# Reading a minibinder interface, mutant by mutant

The surface our binder covers is a patch of strands and loops, edged by a helix, where acidic side chains lie among aromatic and aliphatic ones. It belongs to a DUF2283 domain-containing protein from an uncultured Methanobrevibacter species. Every structure and binding outcome here is computed rather than measured.

Target sequence: MNQNKHFNLEFSYDTDVDSIFINIVDEYVYKESIELEEGIILDFDTNGIPVALEILDISSLFGIDKISFENIQDIQMKIKINSCINLELIMVLLVKDRKVKQELDKFIKNDINLPEMVCCSSI

Starting binder, a 93-residue miniprotein: MSIVERAKEELRRERPNVVSIYYAGNRRGINEDGNEIYIVTFYADREPEDDDDELELVRYRMVMTRRDDGWDAEIYGRPVSDREDERFRRRFQ

In silico complex, binder last:
Amino acid sequence: MNQNKHFNLEFSYDTDVDSIFINIVDEYVYKESIELEEGIILDFDTNGIPVALEILDISSLFGIDKISFENIQDIQMKIKINSCINLELIMVLLVKDRKVKQELDKFIKNDINLPEMVCCSSI
Amino acid sequence: MSIVERAKEELRRERPNVVSIYYAGNRRGINEDGNEIYIVTFYADREPEDDDDELELVRYRMVMTRRDDGWDAEIYGRPVSDREDERFRRRFQ
């Protein structure tokens, strides 16, 4: 059955290792992870809800300086689950007093048979 | 001792052909039994089994589960692609 869900997000950027961890603020029971692409990991709870996103080497992924990720203004994450698991991520960074938008779109086949869902989350 | 240091010790013990271990990420959760877990990501150089001269870079995912008197570890690893290897070497060197 298709479901539409909304969550508030929190995040942590680790400047030493250049990784970001984005998770829903609600408490959740971790079940499993998938890797959408190398270094882009999505976590699911026991009900198939996408509860967290980890991105390794995020400055390299976007081709911008690490310092830009110290001033994240907004994060919007849309995950659509059907025959594929689709991630649409929008981040707004403050760079030299200008807002800069970064977008990430990735997908992978739904080989783990997660229930169909649309999850729209933001900070 | 930090959970990252515990996970590193466990990786060395269970995969003795690993020669260098690089911390790459850590995330916390709670599993279905209500136990605290940490998922710790390492890159590691691994000696090849054959007489190939080159070290193989592997990304390990360590799922550390809190128990009454310690931690259980589940270890998942795969060799990285050439693209990921190049990205890693730029960052950690």
């Amino acid at each position: 059955m298709n479901q539409n869900k909304h969550f508030n997000l929190e995040f942590s950027y680790d400047t030493d290792v250049d990784s970001i961890f984005i998770n829903i603020v609600d408490e959740y029971v971790y079940k499993e992870s998938i890797e959408l692409e190398e270094g882009i990991i999505l976590d699911f709870d026991t009900n198939g809800i996408p509860v967290a996103l980890e991105i390794l080497d995020i400055s390299s992924l976007f081709g911008i300086d690490k310092i830009s990720f110290e001033n994240i203004q907004d994060i919007q994450m849309k995950i659509k689950i059907n025959s594929c698991i689709n991630l649409e991520l929008i981040m707004v960074l403050l760079v030299k007093d200008r807002k800069v938008k970064q977008e990430l779109d990735k997908f992978i086949k739904n080989d783990i048979n997660l229930p169909e869902m649309v999850c729209c989350s933001s900070i | 001792m930090s959970i990252v240091e515990r996970a590193k010790e466990e990786l060395r013990r269970e995969r003795p052909n690993v020669v260098s271990i690089y911390y790459a990420g850590n995330r916390r959760g709670i599993n279905e039994d209500g136990n605290e877990i940490y998922i710790v990501t390492f890159y590691a150089d691994r000696e090849p089994e054959d007489d190939d001269d080159e070290l193989e870079l592997v990304r390990y995912r360590m799922v550390m589960t809190r128990r009454d008197d310690g931690w259980d570890a589940e270890i998942y690893g795969r060799p990285v692609s050439d693209r990921e290897d190049e990205r890693f070497r730029r960052r950690f060197q």

All replacements are in the binder, and each mutant is built on, and compared with, the best design so far.

## 1. R78K

Arg78, in the fourth strand, forms a salt bridge with target Glu35. Would you estimate that R78K improves, impairs or maintains binding?

Prediction: It likely maintains it. Lysine makes no steady target contact, suggesting that this bridge contributes little. We keep the starting design.

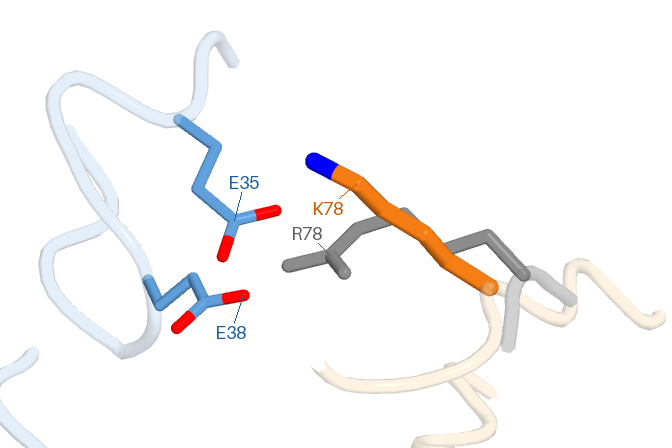
R78K near target Glu35 and Glu38, with the old side chain gray, the new one orange and target residues blue. Throughout, dashed lines are the polar contacts of just the one model drawn; some don't hold up in repeat predictions, and the text doesn't count them.

## 2. R61M

Arg61, in the third strand, has no steady target contact. Which direction does binding move with R61M?

Prediction: Upward. Methionine has no steady partner either, so the contacts do not explain the gain. We carry R61M forward.

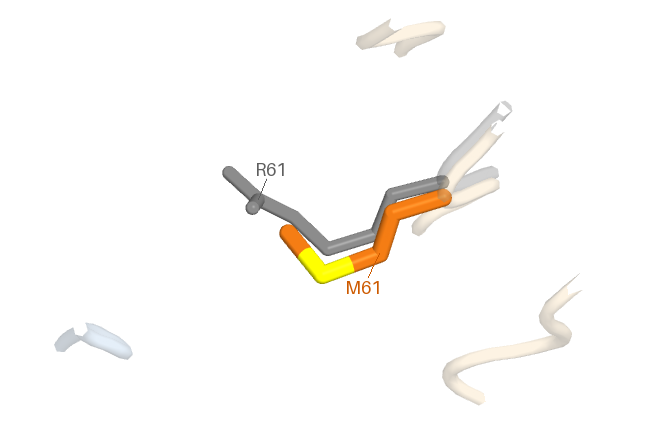
R61M, with no target residue close enough to draw.

## 3. Y23F, R28K and I39V

In the first strand, Tyr23 rests on target Val17, and Arg28 grazes target Phe21 and Tyr28. Ile39, in the second, lies against target Tyr30. Do Y23F, R28K and I39V disrupt association?

Prediction: Yes, severely. Phenylalanine still meets Val17 and lysine brushes Tyr28, but the shorter valine loses Tyr30. That lost hydrophobic contact is a plausible cause, though the replacements are not tested separately.

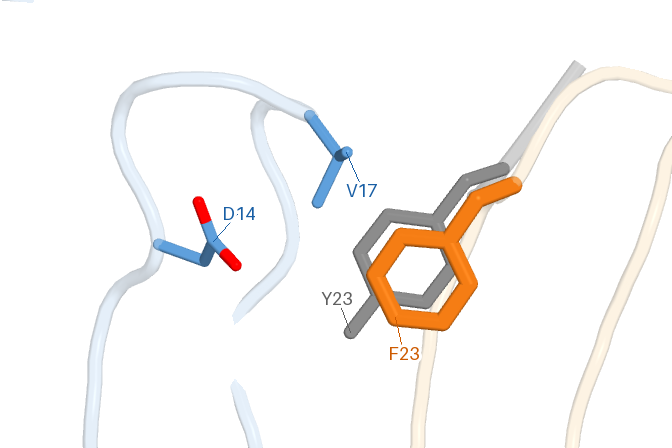
Y23F beside target Asp14 and Val17.

## 4. R78K

In the design carrying Met61, Arg78 still pairs with target Glu35. Where does R78K belong: stronger binder, weaker binder or no change?

Prediction: No change. This time lysine keeps the salt bridge, so either positive residue appears to serve. Arginine stays for now.

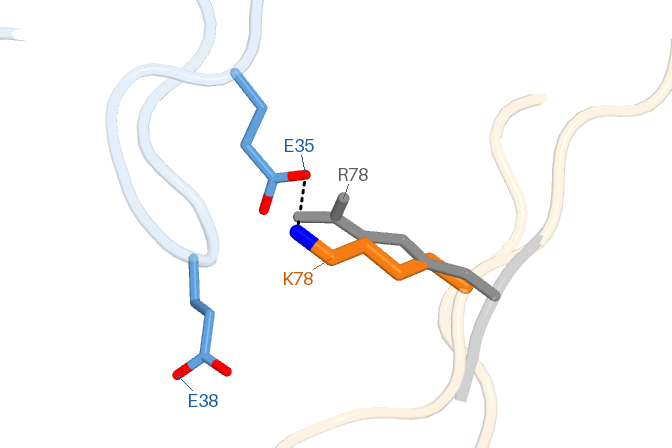
R78K near target Glu35 and Glu38.

## 5. G25S, E32D and E84L

Gly25, in the first strand, lies just within reach of target Val17, Ser19 and Glu54. Loop residue Glu32 bridges to target Lys31 and touches Val29 and Thr46. Glu84, in the second helix, presses against the like-charged target Glu38. Is it true that G25S, E32D and E84L leave binding unaffected?

Prediction: No, binding drops sharply. The mutant has no reliably modelled position on the target. Serine might crowd the interface, or aspartate might fall short of Lys31, but we cannot assign the blame.

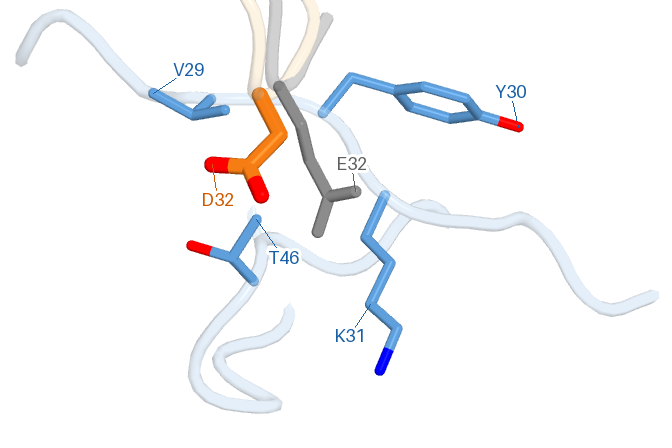
E32D among target Val29, Tyr30, Lys31 and Thr46.

## 6. Y43L

Tyr43, in the second strand, only brushes target Leu56. Does Y43L improve, impair or maintain binding?

Prediction: It likely impairs it. Leucine makes no steady contact, and binder Arg87 slips off target Ser60. The larger ring may help seat the binder despite its light touch.

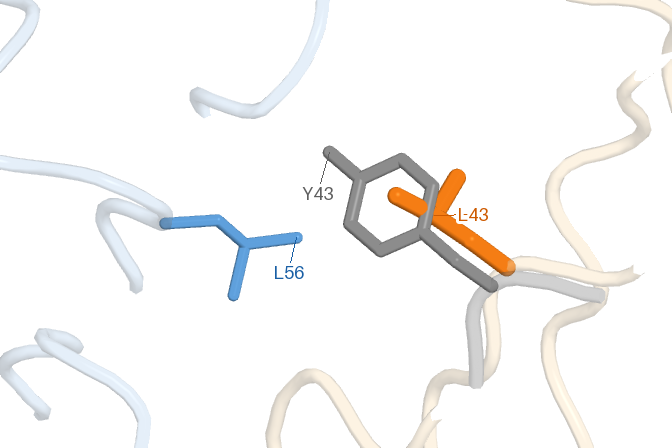
Y43L beside target Leu56.

## 7. R13E, G29Q and R78K

Arg13, in the first helix, and Gly29, in the first strand, have no steady target partners; Arg78 pairs with target Glu35. Which way does binding move with R13E, G29Q and R78K?

Prediction: Upward. Gln29 hydrogen-bonds to target Tyr28 and Asp43 and lies against target Tyr28 and Tyr30, while binder Thr41 now meets target Leu56. Glu13 makes no steady contact, and Lys78 merely grazes Glu35. Glutamine's new contacts offer a likely explanation, though G29Q is not tested alone. All three replacements go forward.

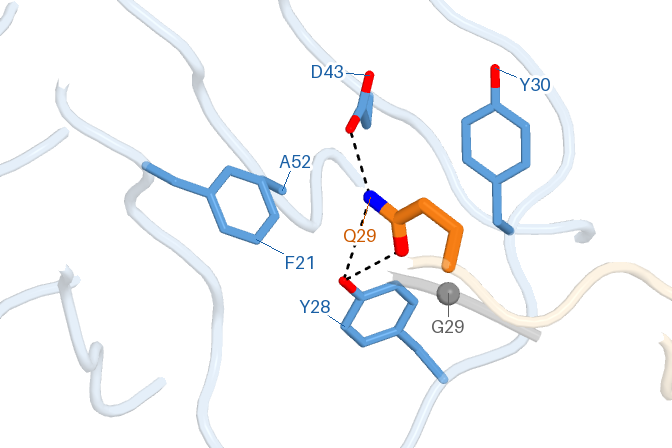
G29Q among target Phe21, Tyr28, Tyr30, Asp43 and Ala52.

## 8. G25K

Gly25 lightly touches target Ser19, Glu54 and Leu56. Does G25K disrupt association?

Prediction: Yes, badly. No dependable bound arrangement emerges. Glycine probably allows a close approach that a long side chain obstructs.

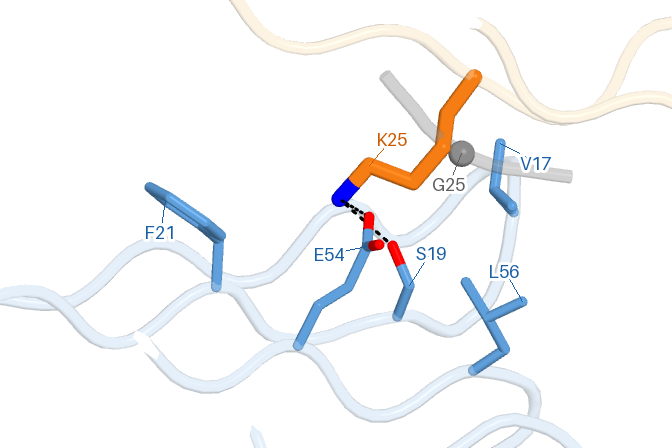
G25K amid target Val17, Ser19, Phe21, Glu54 and Leu56.

## 9. A24L

Next door, Ala24 skims target Val17, Ser19 and Leu56. Does A24L give a stronger binder, a weaker binder or no change?

Prediction: A much weaker binder. Leucine settles against Leu56 but no longer touches the other two. Its bulk may hold the strand away from the target.

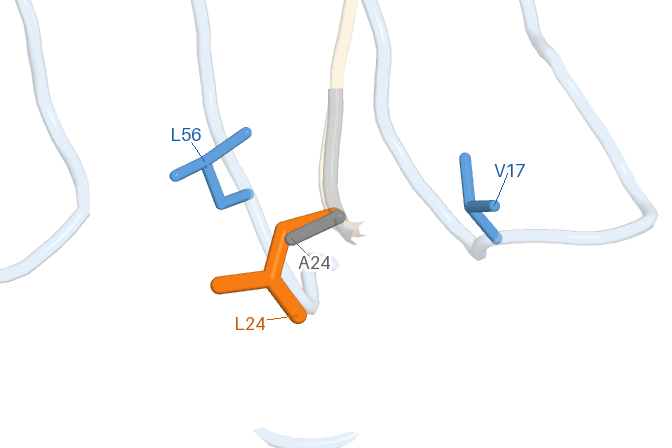
A24L between target Val17 and Leu56.

## 10. V19E, G70D and R89L

Val19 in the first strand, Gly70 in a loop and Arg89 in the second helix all lack steady target contacts. Is it true that V19E, G70D and R89L leave binding unaffected?

Prediction: No, binding drops. None gains a partner, although binder Lys78 bridges to target Glu35. The contacts leave this unexplained; perhaps the added negative charge suits an acidic target poorly.

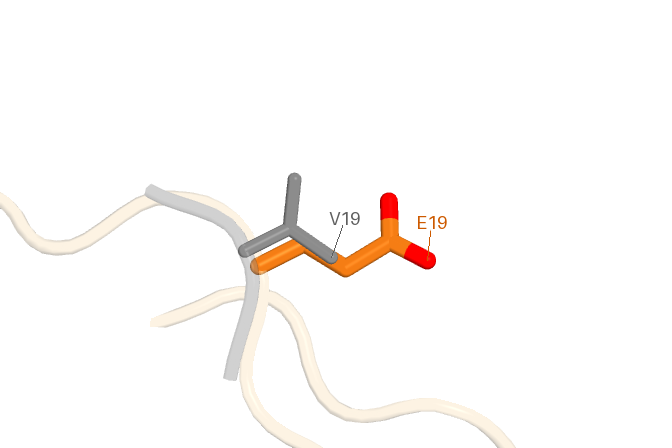
V19E, with no target residue near enough to show.

## 11. A24Y, R27Q and R87F

Ala24 skims target Val17, Ser19 and Leu56. Arg27, on the same strand, lies on target Phe21, hydrogen-bonds to Ser33 and bridges to Asp43 and Glu54. Arg87, in the second helix, touches target Ser60. Do A24Y, R27Q and R87F improve, impair or maintain binding?

Prediction: They likely impair it greatly. The binder cannot be placed with confidence. Neutral glutamine cannot form Arg27's salt bridges, and tyrosine may overfill position 24, but their effects and that of R87F are inseparable here.

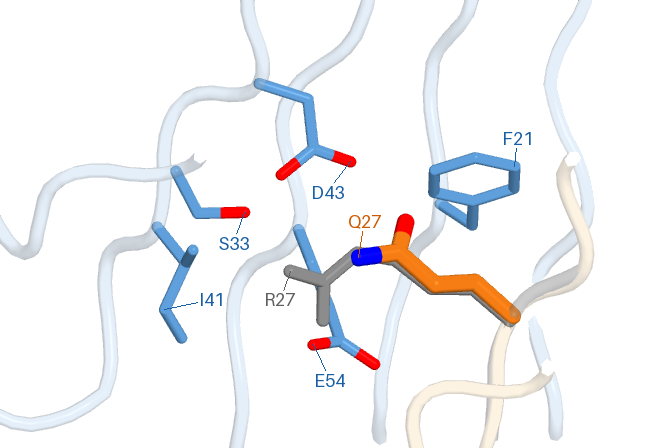
R27Q laid onto the earlier design's pose, with target Phe21, Ser33, Ile41, Asp43 and Glu54.

## 12. Y23R, I30E and Y43S

Tyr23 rests on target Val17, Ile30 shares a backbone hydrogen bond with target Tyr30, and Tyr43 brushes target Leu56. Which direction does binding move with Y23R, I30E and Y43S?

Prediction: Steeply downward. The modelled placement is unreliable. Making these strand residues more polar together may cost hydrophobic packing, either against the target or within the binder.

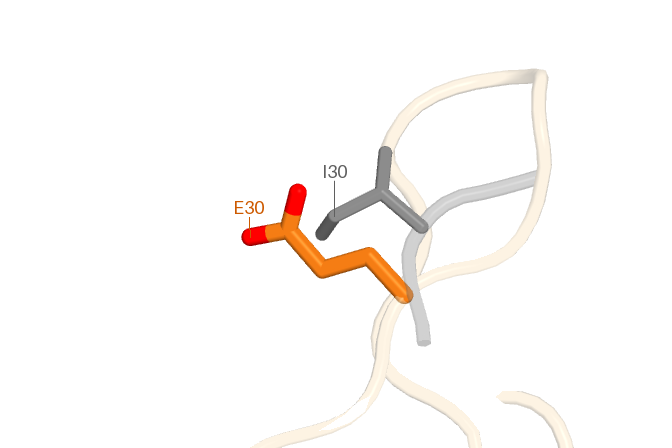
I30E laid onto the earlier design's pose, with no target residue close enough to draw.

## 13. Q29M

Gln29 hydrogen-bonds to target Tyr28 and Asp43 and contacts both Tyr28 and Tyr30 there. Does Q29M disrupt association?

Prediction: Yes, association weakens. Methionine keeps only Tyr30. Binder Arg91 also loses its packing against target Asp57, while Lys78 gains a bridge to target Glu35. Since methionine is similar in size, glutamine's hydrogen-bonding amide probably makes the difference.

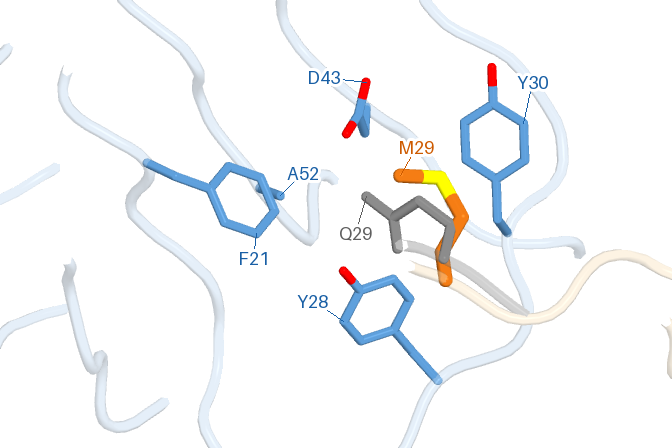
Q29M among target Phe21, Tyr28, Tyr30, Asp43 and Ala52.

## 14. Y76R

Tyr76, in the fourth strand, has no steady target contact. Which bin takes Y76R: stronger binder, weaker binder or no change?

Prediction: Stronger binder. Arginine just reaches target Ser33 and Glu35, and binder Met61 now lies against Glu35. A positive charge near this acidic residue may help even without a salt bridge. We keep Y76R.

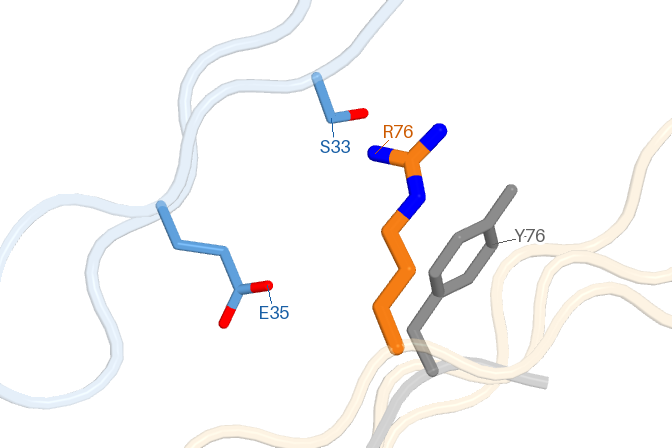
Y76R near target Ser33 and Glu35.

## 15. A24V, I37L and E84L

Ala24 skims target Val17, Ser19 and Leu56, and second-strand Ile37 rests on target Tyr30. Glu84 touches target Glu38 and hydrogen-bonds to the backbone of Glu38 and Gly39. Is it true that A24V, I37L and E84L leave binding unaffected?

Prediction: No, binding falls a long way. The new side chains keep much the same neighbours, but Leu84 cannot supply those hydrogen bonds. Binder Ser81 gains hydrogen bonds to Glu38, while Glu32 loses its bridge to target Lys31, and Arg59 and Met61 come off target Gly39 and Glu35. The interface seems to shift, with no single replacement clearly responsible.

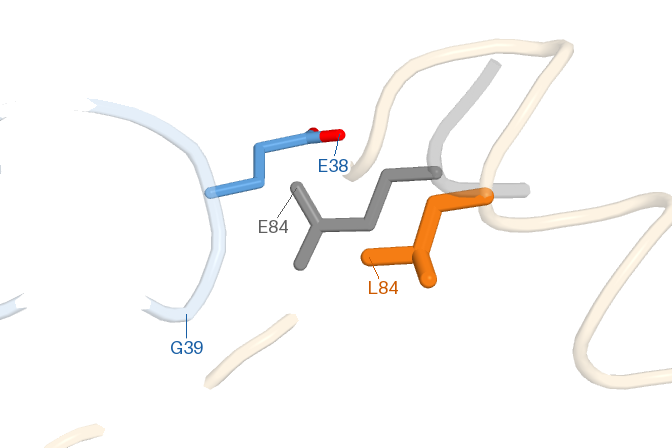
E84L beside target Glu38 and Gly39.

## 16. G25K

With Arg76 in place, Gly25 still lightly touches target Ser19, Glu54 and Leu56. Does G25K improve, impair or maintain binding now?

Prediction: It likely impairs it greatly. Lysine contacts target Val17 and Leu56, hydrogen-bonds to Ser19 and bridges to Glu54. Yet binder Tyr23 leaves Val17, Arg27 loses its hydrogen bond to target Ser33, and Glu32 loses its bridge to target Lys31. Binder Glu84 also nears the like charge of target Glu38. Making room for lysine apparently costs more than its contacts repay.

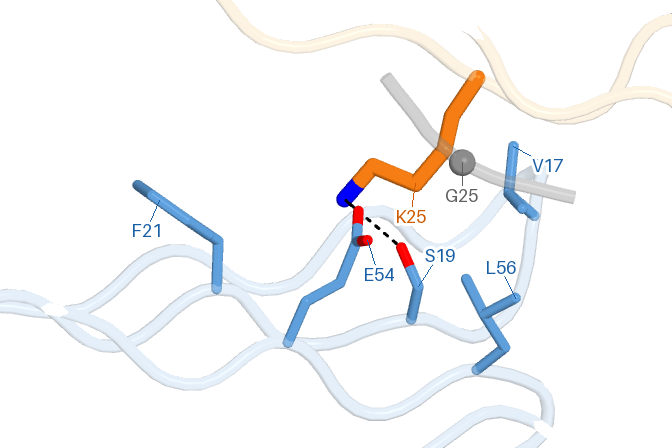
G25K amid target Val17, Ser19, Phe21, Glu54 and Leu56.

## 17. A24L, Y38F and R90E

Ala24 skims target Val17, Ser19 and Leu56; Tyr38 in the second strand and Arg90 in the second helix have no steady target partners. Which way does binding move with A24L, Y38F and R90E?

Prediction: Far downward. Leu24 meets only Leu56, and Phe38 and Glu90 stay out of contact. Binder Glu32 gains target Val29, and Arg59 and Ser81 gain target Glu38, but Arg59 leaves target Gly39, Met61 leaves target Glu35, and Glu84 loses its hydrogen bond to the Glu38 backbone. A24L could suffice to explain this, given its earlier effect alone.

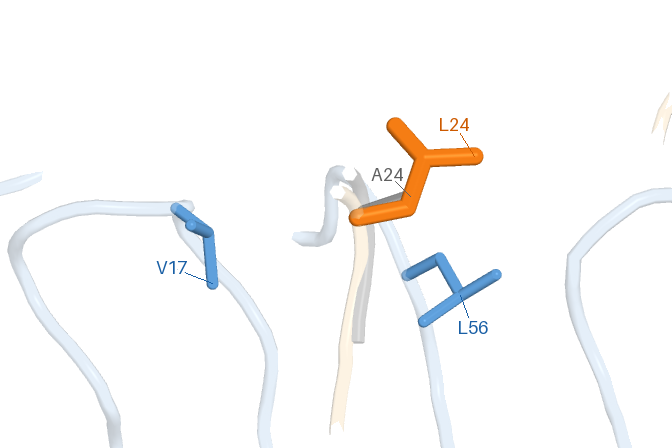
A24L between target Val17 and Leu56.

## What this target asks of a binder

The best design overall is mutant 14, carrying R13E, G29Q, R61M, Y76R and R78K. It is predicted to bind far better than the start, with a confidently modelled interface.

Final sequence: MSIVERAKEELREERPNVVSIYYAGNRRQINEDGNEIYIVTFYADREPEDDDDELELVRYMMVMTRRDDGWDAEIRGKPVSDREDERFRRRFQ

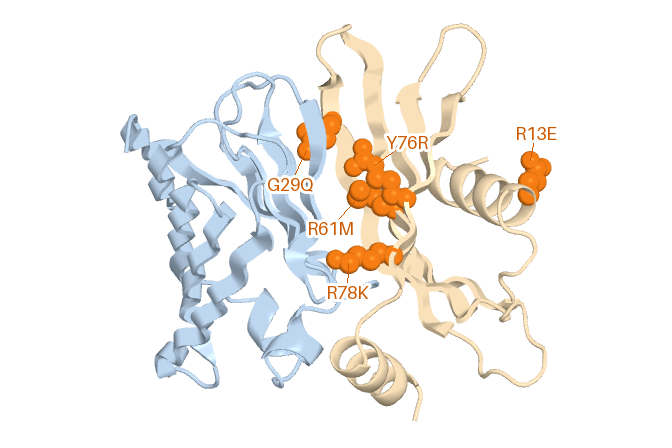
The final complex, with the target pale blue, the binder pale orange and side chains that differ from the start as orange spheres.

The predictions favor a close-fitting first strand: small residues at 24 and 25, a hydrogen-bonding glutamine at 29, and Ile30 bonded through its backbone to target Tyr30. Hydrophobic support comes from Tyr23 on target Val17, Ile37 and Ile39 on target Tyr30, and Thr41 and Tyr43 on target Leu56. At 43, the aromatic ring fares better than leucine.

Positive side chains meet the target's acids: Arg27 pairs with Asp43 and Glu54, Arg59 with Glu35, Arg83 and Arg87 with Glu38, and Arg87 and Arg91 with Asp57. Binder Glu32 answers target Lys31, and Glu84 bonds to the backbone at target Glu38 and Gly39. These roles come from the modelled contacts rather than from single replacements. Methionine is favored at 61 and arginine at 76, while 78 accepts arginine or lysine.

Above all, the predictions argue against bulk at 24 or 25, even when it brings attractive new contacts, and against giving up the amide at 29.